The starting design was a 94-residue minibinder whose three helices lay against an acyl-CoA thioesterase from Bacillus. All structures and binding outcomes described here were computed, and none has been measured.

Target sequence: MFKHDIIVRSSEYDFFRPVNNANYLIYFEEARNQLYQIFNSSLKIKSWNLIIASIQCDFIHEVISTEKVTIYTWISQVGNTSFQVEHAIQDEHQNWIARGKVILAHFNFQLKNSIPLPKEIKHLLSEHNEEPNGIPKLRSKHTHHFILI

Starting design: GLKELVKKYYELRSDIRTFPEKPSSPEEYIEEAEKMIEKLEDLIEEFEEELEDDDNSDDDVEEIMRLIAMLYNSKKIIEVLKEHAEYVAEQQNQ

Computed backbone of the complex, before any changes:
């Protein structure tokens, strides 16, 4: 798993809090982009085009004030043409505040189709499958789901 | 050319990181999301036009395609945020 700290801003207006929580999708995207740069450097690969096949965000606990949080990111499944990235956000008090799940497809624009992941990429992705201890289950009834096809 | 478009890409990423800065209403949030989507669409189009340049090296073609994919993913995320904000605004107006 990978982790990094960010500063999360809260809104002082109540009607914005549900919308501000959805901004976690932006933070998750940034975390994934940093991982892709690490993998590209490690494997000396310049070309693998990833598109979002599905995305989910579960909001567990809202952030009331501006605070530092830790984003955890890991590779939970590796398929032939796609892989699943999961995220979790933990506050400074060790409370879980959000979960994310994204399926990324390896895509060839000339073929307009998904293509196999390189074997080296599959092996590297599989090495980063450890999840944080004590994370809440995905698809809680208290969460919003955004499924994109 | 490509150096200028890459600079625009990183400037747009910076704008996304602060998205949206202090909206005063749900309607303002939605309007800012629409503006961001337009910026993303415009930059995708500029990269697609750059891709058609016969003078691109193989490395440049690969970078352009990767950035198009990343822009498309960012656009999808902002679209999801906009849809969520529309739902929230509808609930508050009931």
């Amino acid at each position: 798993m990978f982790k990094h700290d960010i500063i999360v801003r809260s809104s002082e207006y109540d009607f914005f809090r549900p919308v501000n929580n959805a901004n976690y999708l932006i933070y998750f995207e940034e975390a994934r982009n940093q991982l892709y740069q690490i993998f590209n450097s490690s494997l000396k690969i310049k070309s693998w085009n990833l598109i979002i096949a599905s995305i989910q965000c579960d909001f567990i606990h809202e952030v009331i004030s501006t605070e530092k949080v830790t984003i955890y990111t890991w590779i939970s499944q590796v398929g032939n043409t796609s892989f699943q990235v999961e995220h979790a956000i933990q506050d400074e008090h060790q409370n879980w505040i959000a979960r994310g799940k994204v399926i990324l497809a390896h895509f060839n624009f000339q073929l307009k189709n998904s293509i196999p992941l390189p074997k080296e990429i599959k092996h590297l992705l599989s090495e980063h499958n450890e999840e944080p201890n004590g994370i809440p289950k995905l698809r809680s009834k208290h969460t919003h789901h955004f499924i994109l096809i | 050319g490509l150096k200028e478009l890459v600079k625009k890409y990183y400037e747009l990423r910076s704008d996304i990181r602060t998205f949206p800065e202090k909206p005063s209403s749900p309607e303002e949030y939605i309007e800012e999301a629409e503006k961001m989507i337009e910026k993303l669409e415009d930059l995708i189009e500029e990269f697609e036009e750059e891709l058609e340049d016969d003078d691109n090296s193989d490395d440049d073609v690969e970078e352009i395609m990767r950035l198009i994919a990343m822009l498309y993913n960012s656009k999808k995320i902002i679209e999801v945020l906009k849809e969520h904000a529309e739902y929230v605004a509808e609930q508050q107006n009931q």

The binder's third helix supplied most of the interface. Its Ile77, Val80 and Leu81 covered a nonpolar patch formed by target Ala22, Leu25, Ile26, Ile52 and Phe146, while its Asn73 hydrogen bonded to the backbone of target Leu50 and Ile52. From the first helix, binder Arg13 and Arg17 formed salt bridges with target Glu30. From the second, binder Pro26 rested on target Phe15 and Phe16. This design was the initial reference, the best so far, from which a candidate was made and against which it was judged.

Predicted affinity after mutating binder methionine 65 to glutamate stood above that of the reference. The methionine, in the third helix, had only grazed target Asn49 and Phe109, whereas the glutamate settled against Phe109. Farther along, binder Glu83 gained a hydrogen bond to target His144. Glutamate can lay its methylene groups on an aromatic ring while keeping its charge in water, which may have suited this site. The candidate became the reference.

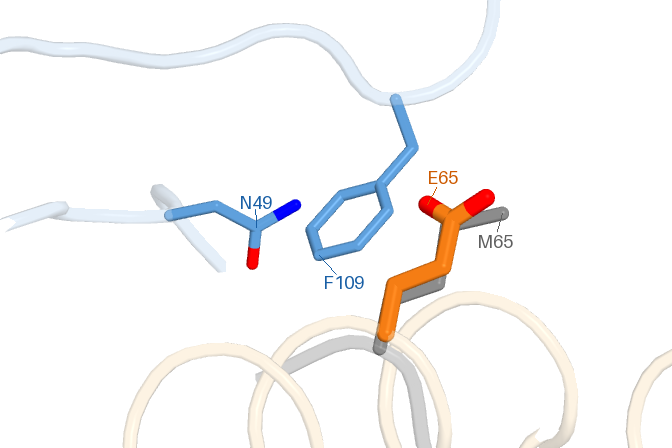
Binder methionine 65 (gray) to glutamate (orange), with target Asn49 and Phe109 in blue. Each close-up shows one of several predicted models, with close polar atoms joined by dashes; a bond that most other predictions lack is treated as absent in the text.

The substitution of binder tyrosine 72 to arginine was predicted to reduce affinity sharply. This third-helix tyrosine had leaned on target Ile149, but the arginine merely brushed target Phe109, and binder Val80 and Glu83 lost touch with target His144. New contacts from binder Pro20 and Glu21 did not compensate. A flexible, charged side chain was probably a poor fit for these nonpolar neighbors, and the tyrosine stayed.

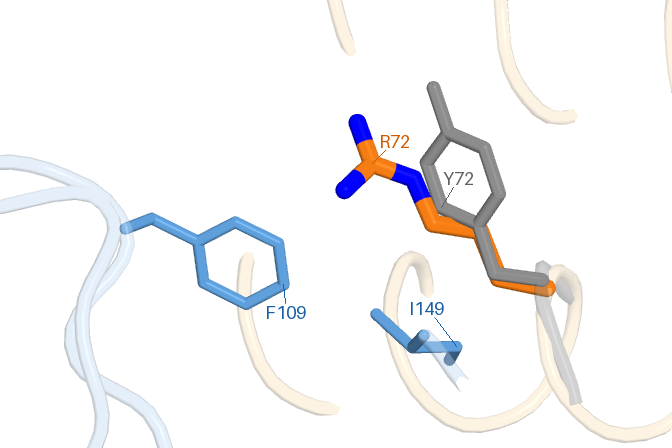
Binder tyrosine 72 to arginine, with target Phe109 and Ile149.

Relative to the reference, mutating binder arginine 13 to glutamine, glutamate 65 to aspartate, lysine 76 to glutamate and glutamate 83 to aspartate seemed to disfavor complex formation in the model. Binder Asp65 still met target Phe109. However, position 13 lost its salt bridges to target Glu29 and Glu30, position 76 left target Phe146, and the shorter Asp83 no longer bonded to target His144. Any of these losses could have mattered, and the set was dropped.

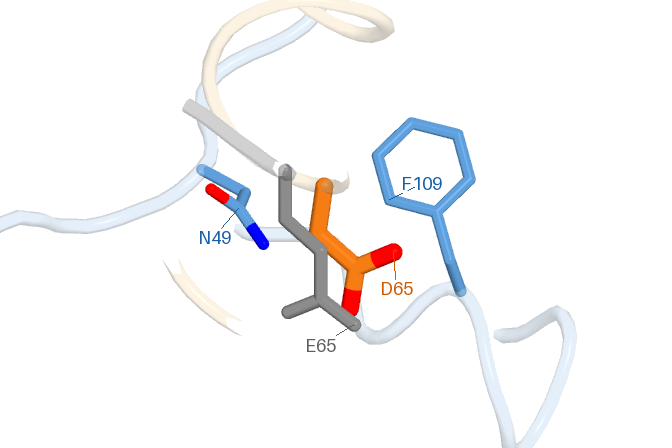
Binder glutamate 65 to aspartate, with target Asn49 and Phe109.

What mutating binder phenylalanine 19 to leucine, glutamate 65 to glutamine, tyrosine 72 to phenylalanine and valine 88 to glutamate did was reduce predicted binding. In the first helix, Leu19 gave up the phenylalanine's contacts with target Asn23 and Ile26, and in the third, Glu88 kept target Pro18 but lost Val19. Binder Gln65 added a hydrogen bond to the backbone of target Phe109, and binder Phe72 moved onto target Ile51. Lost nonpolar contact may have outweighed these gains, and the reference stood.

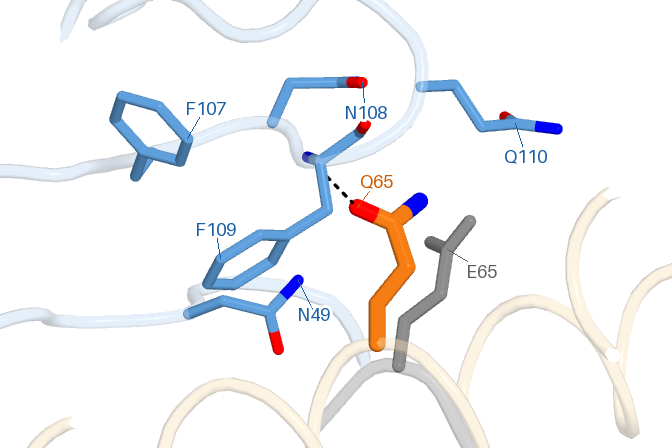
Binder glutamate 65 to glutamine, with target Asn49 and Phe107 through Gln110.

Changing binder phenylalanine 19 to glutamine yielded a candidate expected to grip the target less firmly than the reference. Glutamine still hydrogen bonded to target Asn23 but did not replace the ring's contact with target Ile26. Polar links from binder Arg13, Tyr29 and Ser74 were also lost, suggesting that the ring helped seat the wider interface. Phenylalanine was retained.

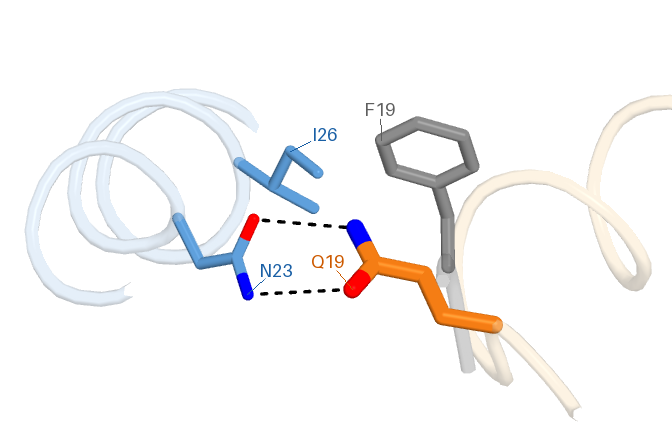
Binder phenylalanine 19 to glutamine, with target Asn23 and Ile26.

The computed outcome of mutating binder serine 25 to glycine, tyrosine 72 to leucine, leucine 81 to methionine and glutamate 83 to histidine was a more stable complex. On the third helix, Leu72 traded target Ile149 for Ile51, Met81 covered target Ala22, Leu25 and Ile26 as leucine had, and His83 kept the hydrogen bond to target His144 while also lying against it. In a binder loop, Gly25 shed a faint contact with target Phe16. Closer packing plausibly helped, though no single mutation could be credited. All four entered the new reference.

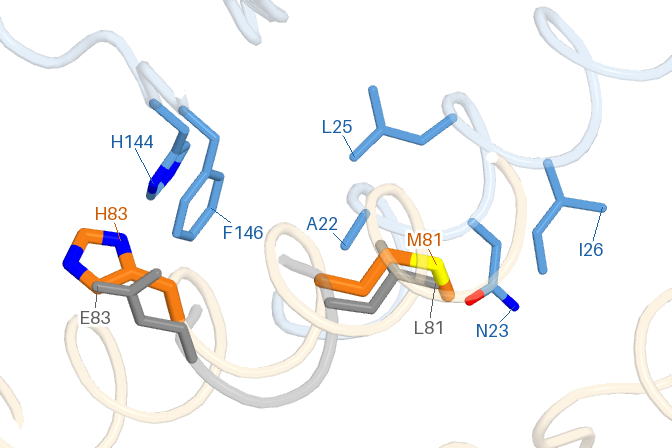
Binder leucine 81 to methionine and glutamate 83 to histidine, with target Ala22, Leu25, Ile26 and His144.

Predicted affinity after mutating binder arginine 17 to phenylalanine and serine 74 to aspartate stood far below that of the reference. The first-helix arginine had paired with target Glu30, and the third-helix serine had hydrogen bonded to target Glu29. The candidate could not be placed reliably, so its contacts were unknown. Removing a positive charge and adding a negative one beside these glutamates was a likely cause, and both mutations were discarded.

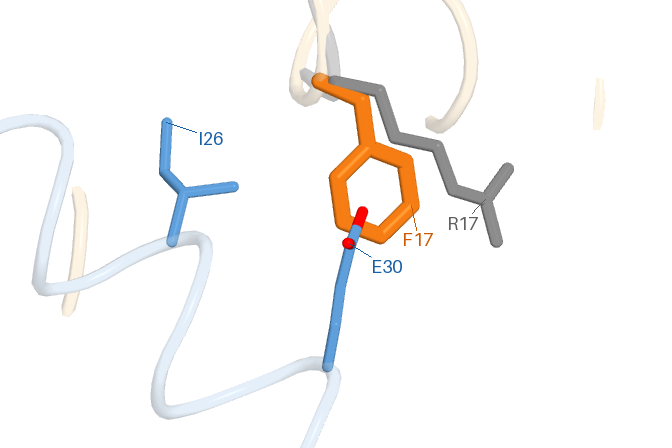
Binder arginine 17 to phenylalanine, overlaid on the reference pose, with target Ile26 and Glu30.

Mutating binder serine 24 to proline, serine 74 to alanine, valine 80 to tyrosine and alanine 85 to tyrosine greatly reduced modelled affinity. In the reference, the backbone of loop residue Ser24 bonded to target Arg17, binder Val80 sat on target Leu25, Ile55 and Phe146, and binder Ala85 skimmed target Val19. No trustworthy arrangement emerged for the candidate. A stiffened loop, the missing hydroxyl beside target Glu29 or crowding by the tyrosines might each have contributed. None was kept.

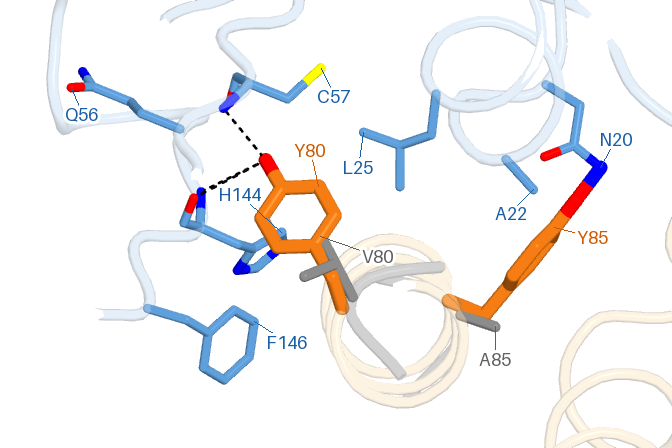
Binder valine 80 and alanine 85, each to tyrosine, with target Asn20, Ala22, Leu25, His144 and Phe146.

Relative to the reference, changing binder glutamate 65 to lysine seemed to strongly disfavor the predicted complex. Lysine still lay on target Phe109 and even hydrogen bonded to target Gln110, although binder His84 slipped off target Phe59. These contacts did not explain so large a drop, leaving the charge reversal as a suspect. Glutamate stayed.

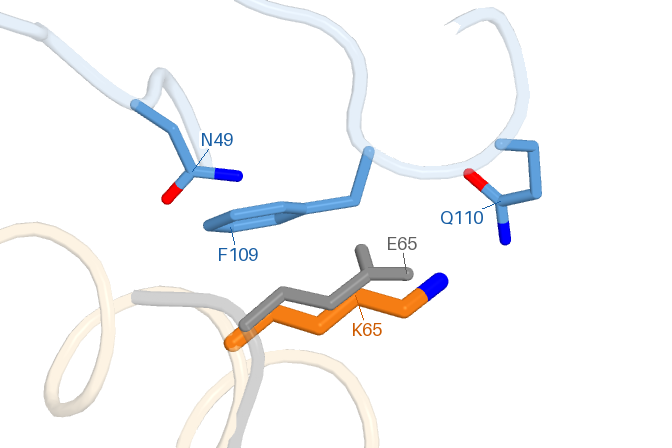
Binder glutamate 65 to lysine, with target Asn49, Phe109 and Gln110.

Mutating binder tyrosine 29 to methionine basically left predicted binding as it was. This second-helix position kept its contact with target Val19 and lost its hydrogen bond to target Asn23. The nonpolar contact may therefore have been the more useful part of the tyrosine's contribution. With no clear gain, the reference was unchanged.

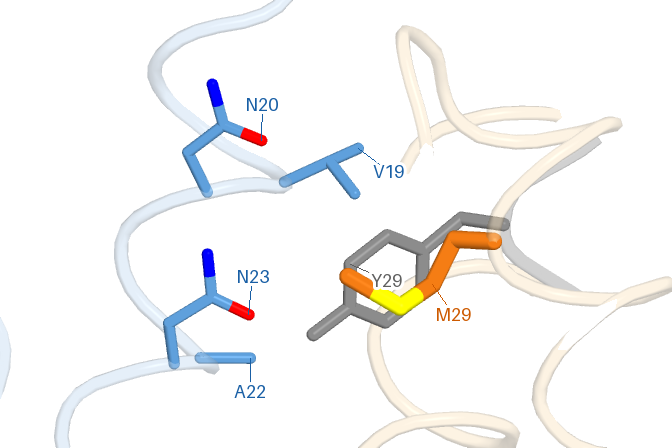
Binder tyrosine 29 to methionine, with target Val19, Asn20, Ala22 and Asn23.

Changing binder glutamate 65 to arginine yielded a candidate predicted to grip far less firmly than the reference. The side chain left target Phe109 for Gln110, and the binder shifted on the target. Together with the lysine result, this suggested that a long, positively charged residue was unwelcome here. The mutation was set aside.

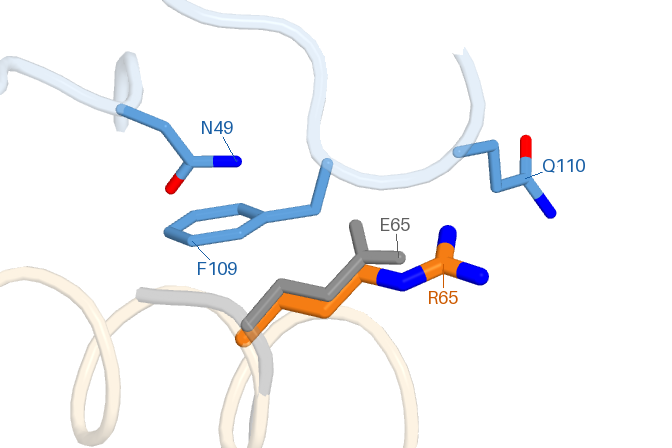
Binder glutamate 65 to arginine, with target Asn49, Phe109 and Gln110.

The computed outcome of mutating binder glutamate 65 to aspartate, alanine 69 to methionine, lysine 76 to glutamate and valine 88 to isoleucine was a much less stable complex. Among these third-helix residues, Asp65 stayed on target Phe109, Met69 spread from there to target Asn49, Leu50, Ile51 and Phe107, and Ile88 settled on target Pro18 and Val19. Yet binder Glu76 lost the lysine's hold on target Ile52 and Leu148, and binder Ile68 came off Phe109. Broader contact at one spot did not guarantee a better interface, and the reference remained.

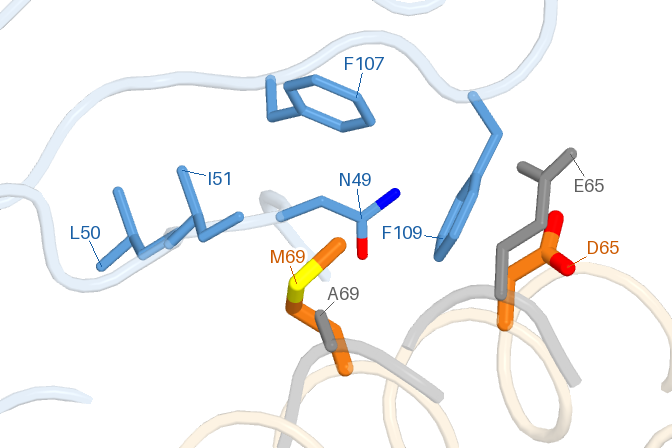
Binder alanine 69 to methionine and glutamate 65 to aspartate, with target Asn49, Leu50, Ile51, Phe107 and Phe109.

Predicted affinity after mutating binder glutamate 62 to leucine, glutamate 65 to tryptophan, isoleucine 68 to threonine and valine 80 to glutamine stood far below that of the reference. Along the third helix, Glu62 had lightly touched target Lys46 and Ser47, Glu65 and Ile68 had met target Phe109, and Val80 had faced the patch around target Leu25. The candidate's placement was too uncertain to interpret. Putting polar groups at nonpolar positions 68 and 80 was one possible cause, and nothing was carried forward.

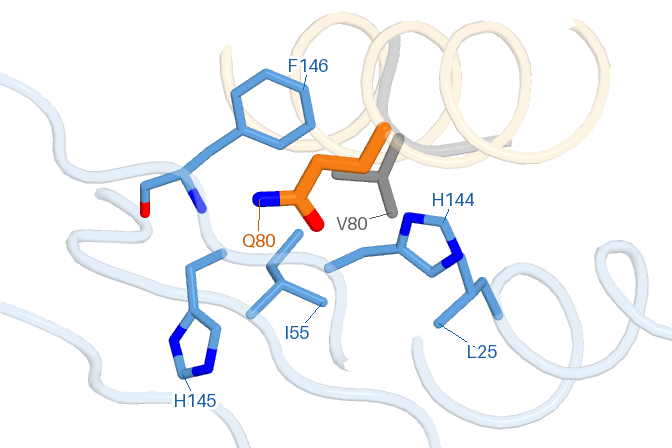
Binder valine 80 to glutamine, overlaid on the reference pose, with target Leu25, Ile55 and Phe146.

Mutating binder valine 80 to tryptophan and histidine 84 to tyrosine enhanced modelled affinity. The tryptophan kept valine's contacts with target Leu25, Ile55 and Phe146 and extended to Cys57, Phe59 and His144. One helical turn away, the tyrosine lay on target Ala22 and Phe59, as histidine had. Elsewhere, binder Tyr29 gained contacts with target Ala22 and the Asn23 backbone, and binder Glu65 hydrogen bonded to target Gln110. The broad indole ring probably filled space that valine had left open, although neither mutation was tested alone. This candidate became the reference.

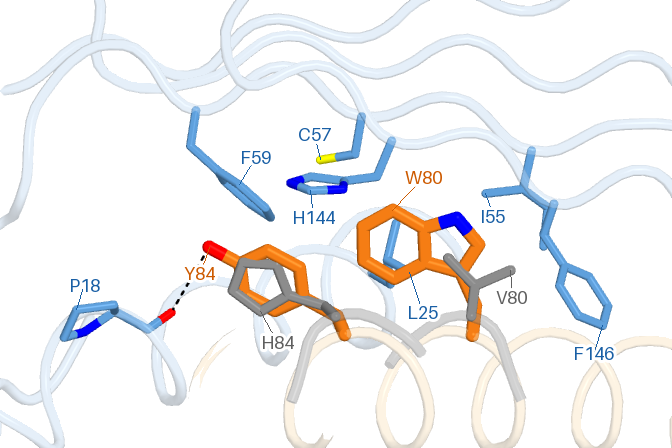
Binder valine 80 to tryptophan and histidine 84 to tyrosine, with target Leu25, Ile55, Cys57, Phe59, His144 and Phe146.

Relative to the reference, changing binder phenylalanine 19 to tyrosine seemed to disfavor complex formation in the model. The ring still rested on target Ile26, so the local contact offered no explanation. The losses lay elsewhere: binder Tyr29, Glu65 and Gln92 gave up contacts with target Phe16, Gln110 and Phe15, respectively. The added hydroxyl may have subtly altered the seating, and phenylalanine was kept.

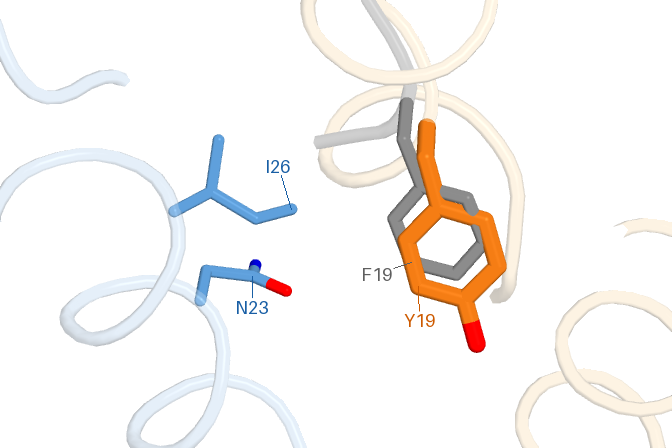
Binder phenylalanine 19 to tyrosine, with target Asn23 and Ile26.

What mutating binder isoleucine 16 to histidine and glutamate 65 to aspartate did was reduce expected binding. Aspartate preserved the contacts with target Phe109 and Gln110. The histidine, in the first helix, stayed on target Ile26 and added a hydrogen bond to target Glu29, but binder Arg13 lost its salt bridges and binder Phe19 left Ile26. That appeared to be a poor trade, and the pair was dropped.

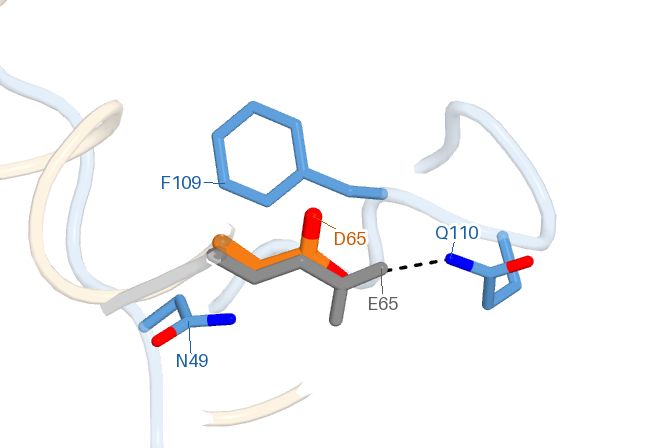
Binder glutamate 65 to aspartate, with target Asn49, Phe109 and Gln110.

Mutating binder proline 20 to alanine and proline 23 to glutamate yielded a candidate predicted to grip less firmly than the reference. In the first helix, Ala20 kept target Asn23 and Ile26 but lost Tyr27. In the following loop, where proline had grazed target Phe16, Glu23 came close to target Glu12 and Asp14, probably causing repulsion. Binder Pro26 also lifted off target Phe15 and Phe16. Both prolines stayed.

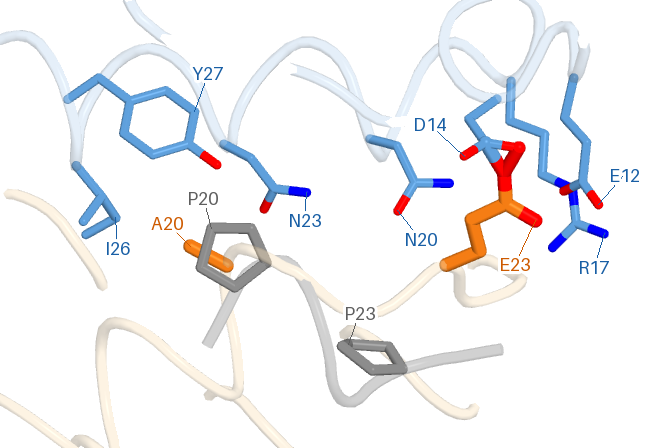
Binder proline 20 to alanine and proline 23 to glutamate, with target Glu12, Asp14, Asn23, Ile26 and Tyr27.

The best design overall thus carried serine 25 to glycine, methionine 65 to glutamate, tyrosine 72 to leucine, valine 80 to tryptophan, leucine 81 to methionine, glutamate 83 to histidine and histidine 84 to tyrosine. It was predicted to bind far better than the start, with a confidently modelled interface.

Final design: GLKELVKKYYELRSDIRTFPEKPSGPEEYIEEAEKMIEKLEDLIEEFEEELEDDDNSDDDVEEIERLIAMLLNSKKIIEWMKHYAEYVAEQQNQ

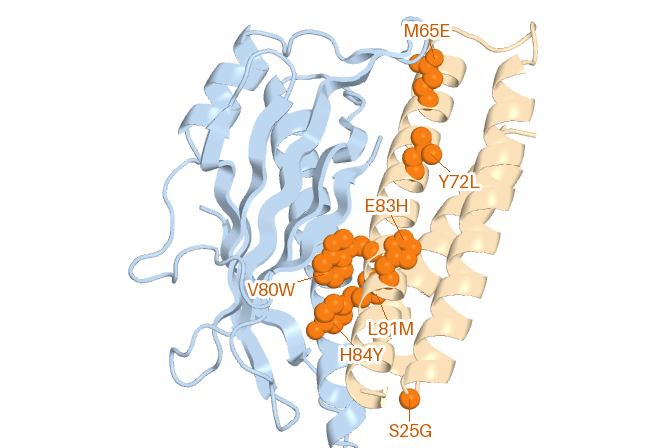
The final complex, with the target in pale blue, the binder in pale orange and side chains that differ from the start as orange spheres.

Against this target, the predictions favored a third helix with a substantial nonpolar face: binder Ile77 and Met81 over target Leu25, and aromatic Trp80 and Tyr84 reaching target Phe59. Polar anchors accompanied that face, with binder Asn73 and Lys76 bonding to the backbone of target Ile52, and binder Ser74 to target Glu29. Beside target Phe109, glutamate was the preferred residue at binder position 65. On the first helix, the favored design set positive Arg13 and Arg17 against the target's acidic Glu29 and Glu30 patch, and gathered nonpolar Ile16, Phe19 and Pro20 around target Ile26. On the second, Pro26 covered target Phe15 and Phe16, while position 29 accepted tyrosine or methionine.

Single mutations in the binder argued against lysine or arginine at 65, arginine at 72, and glutamine or tyrosine at 19. Less certainly, because the mutations came in groups, the predictions disfavored acidic residues at binder positions 23, 74 and 76, and changes that cost the first helix its salt bridges.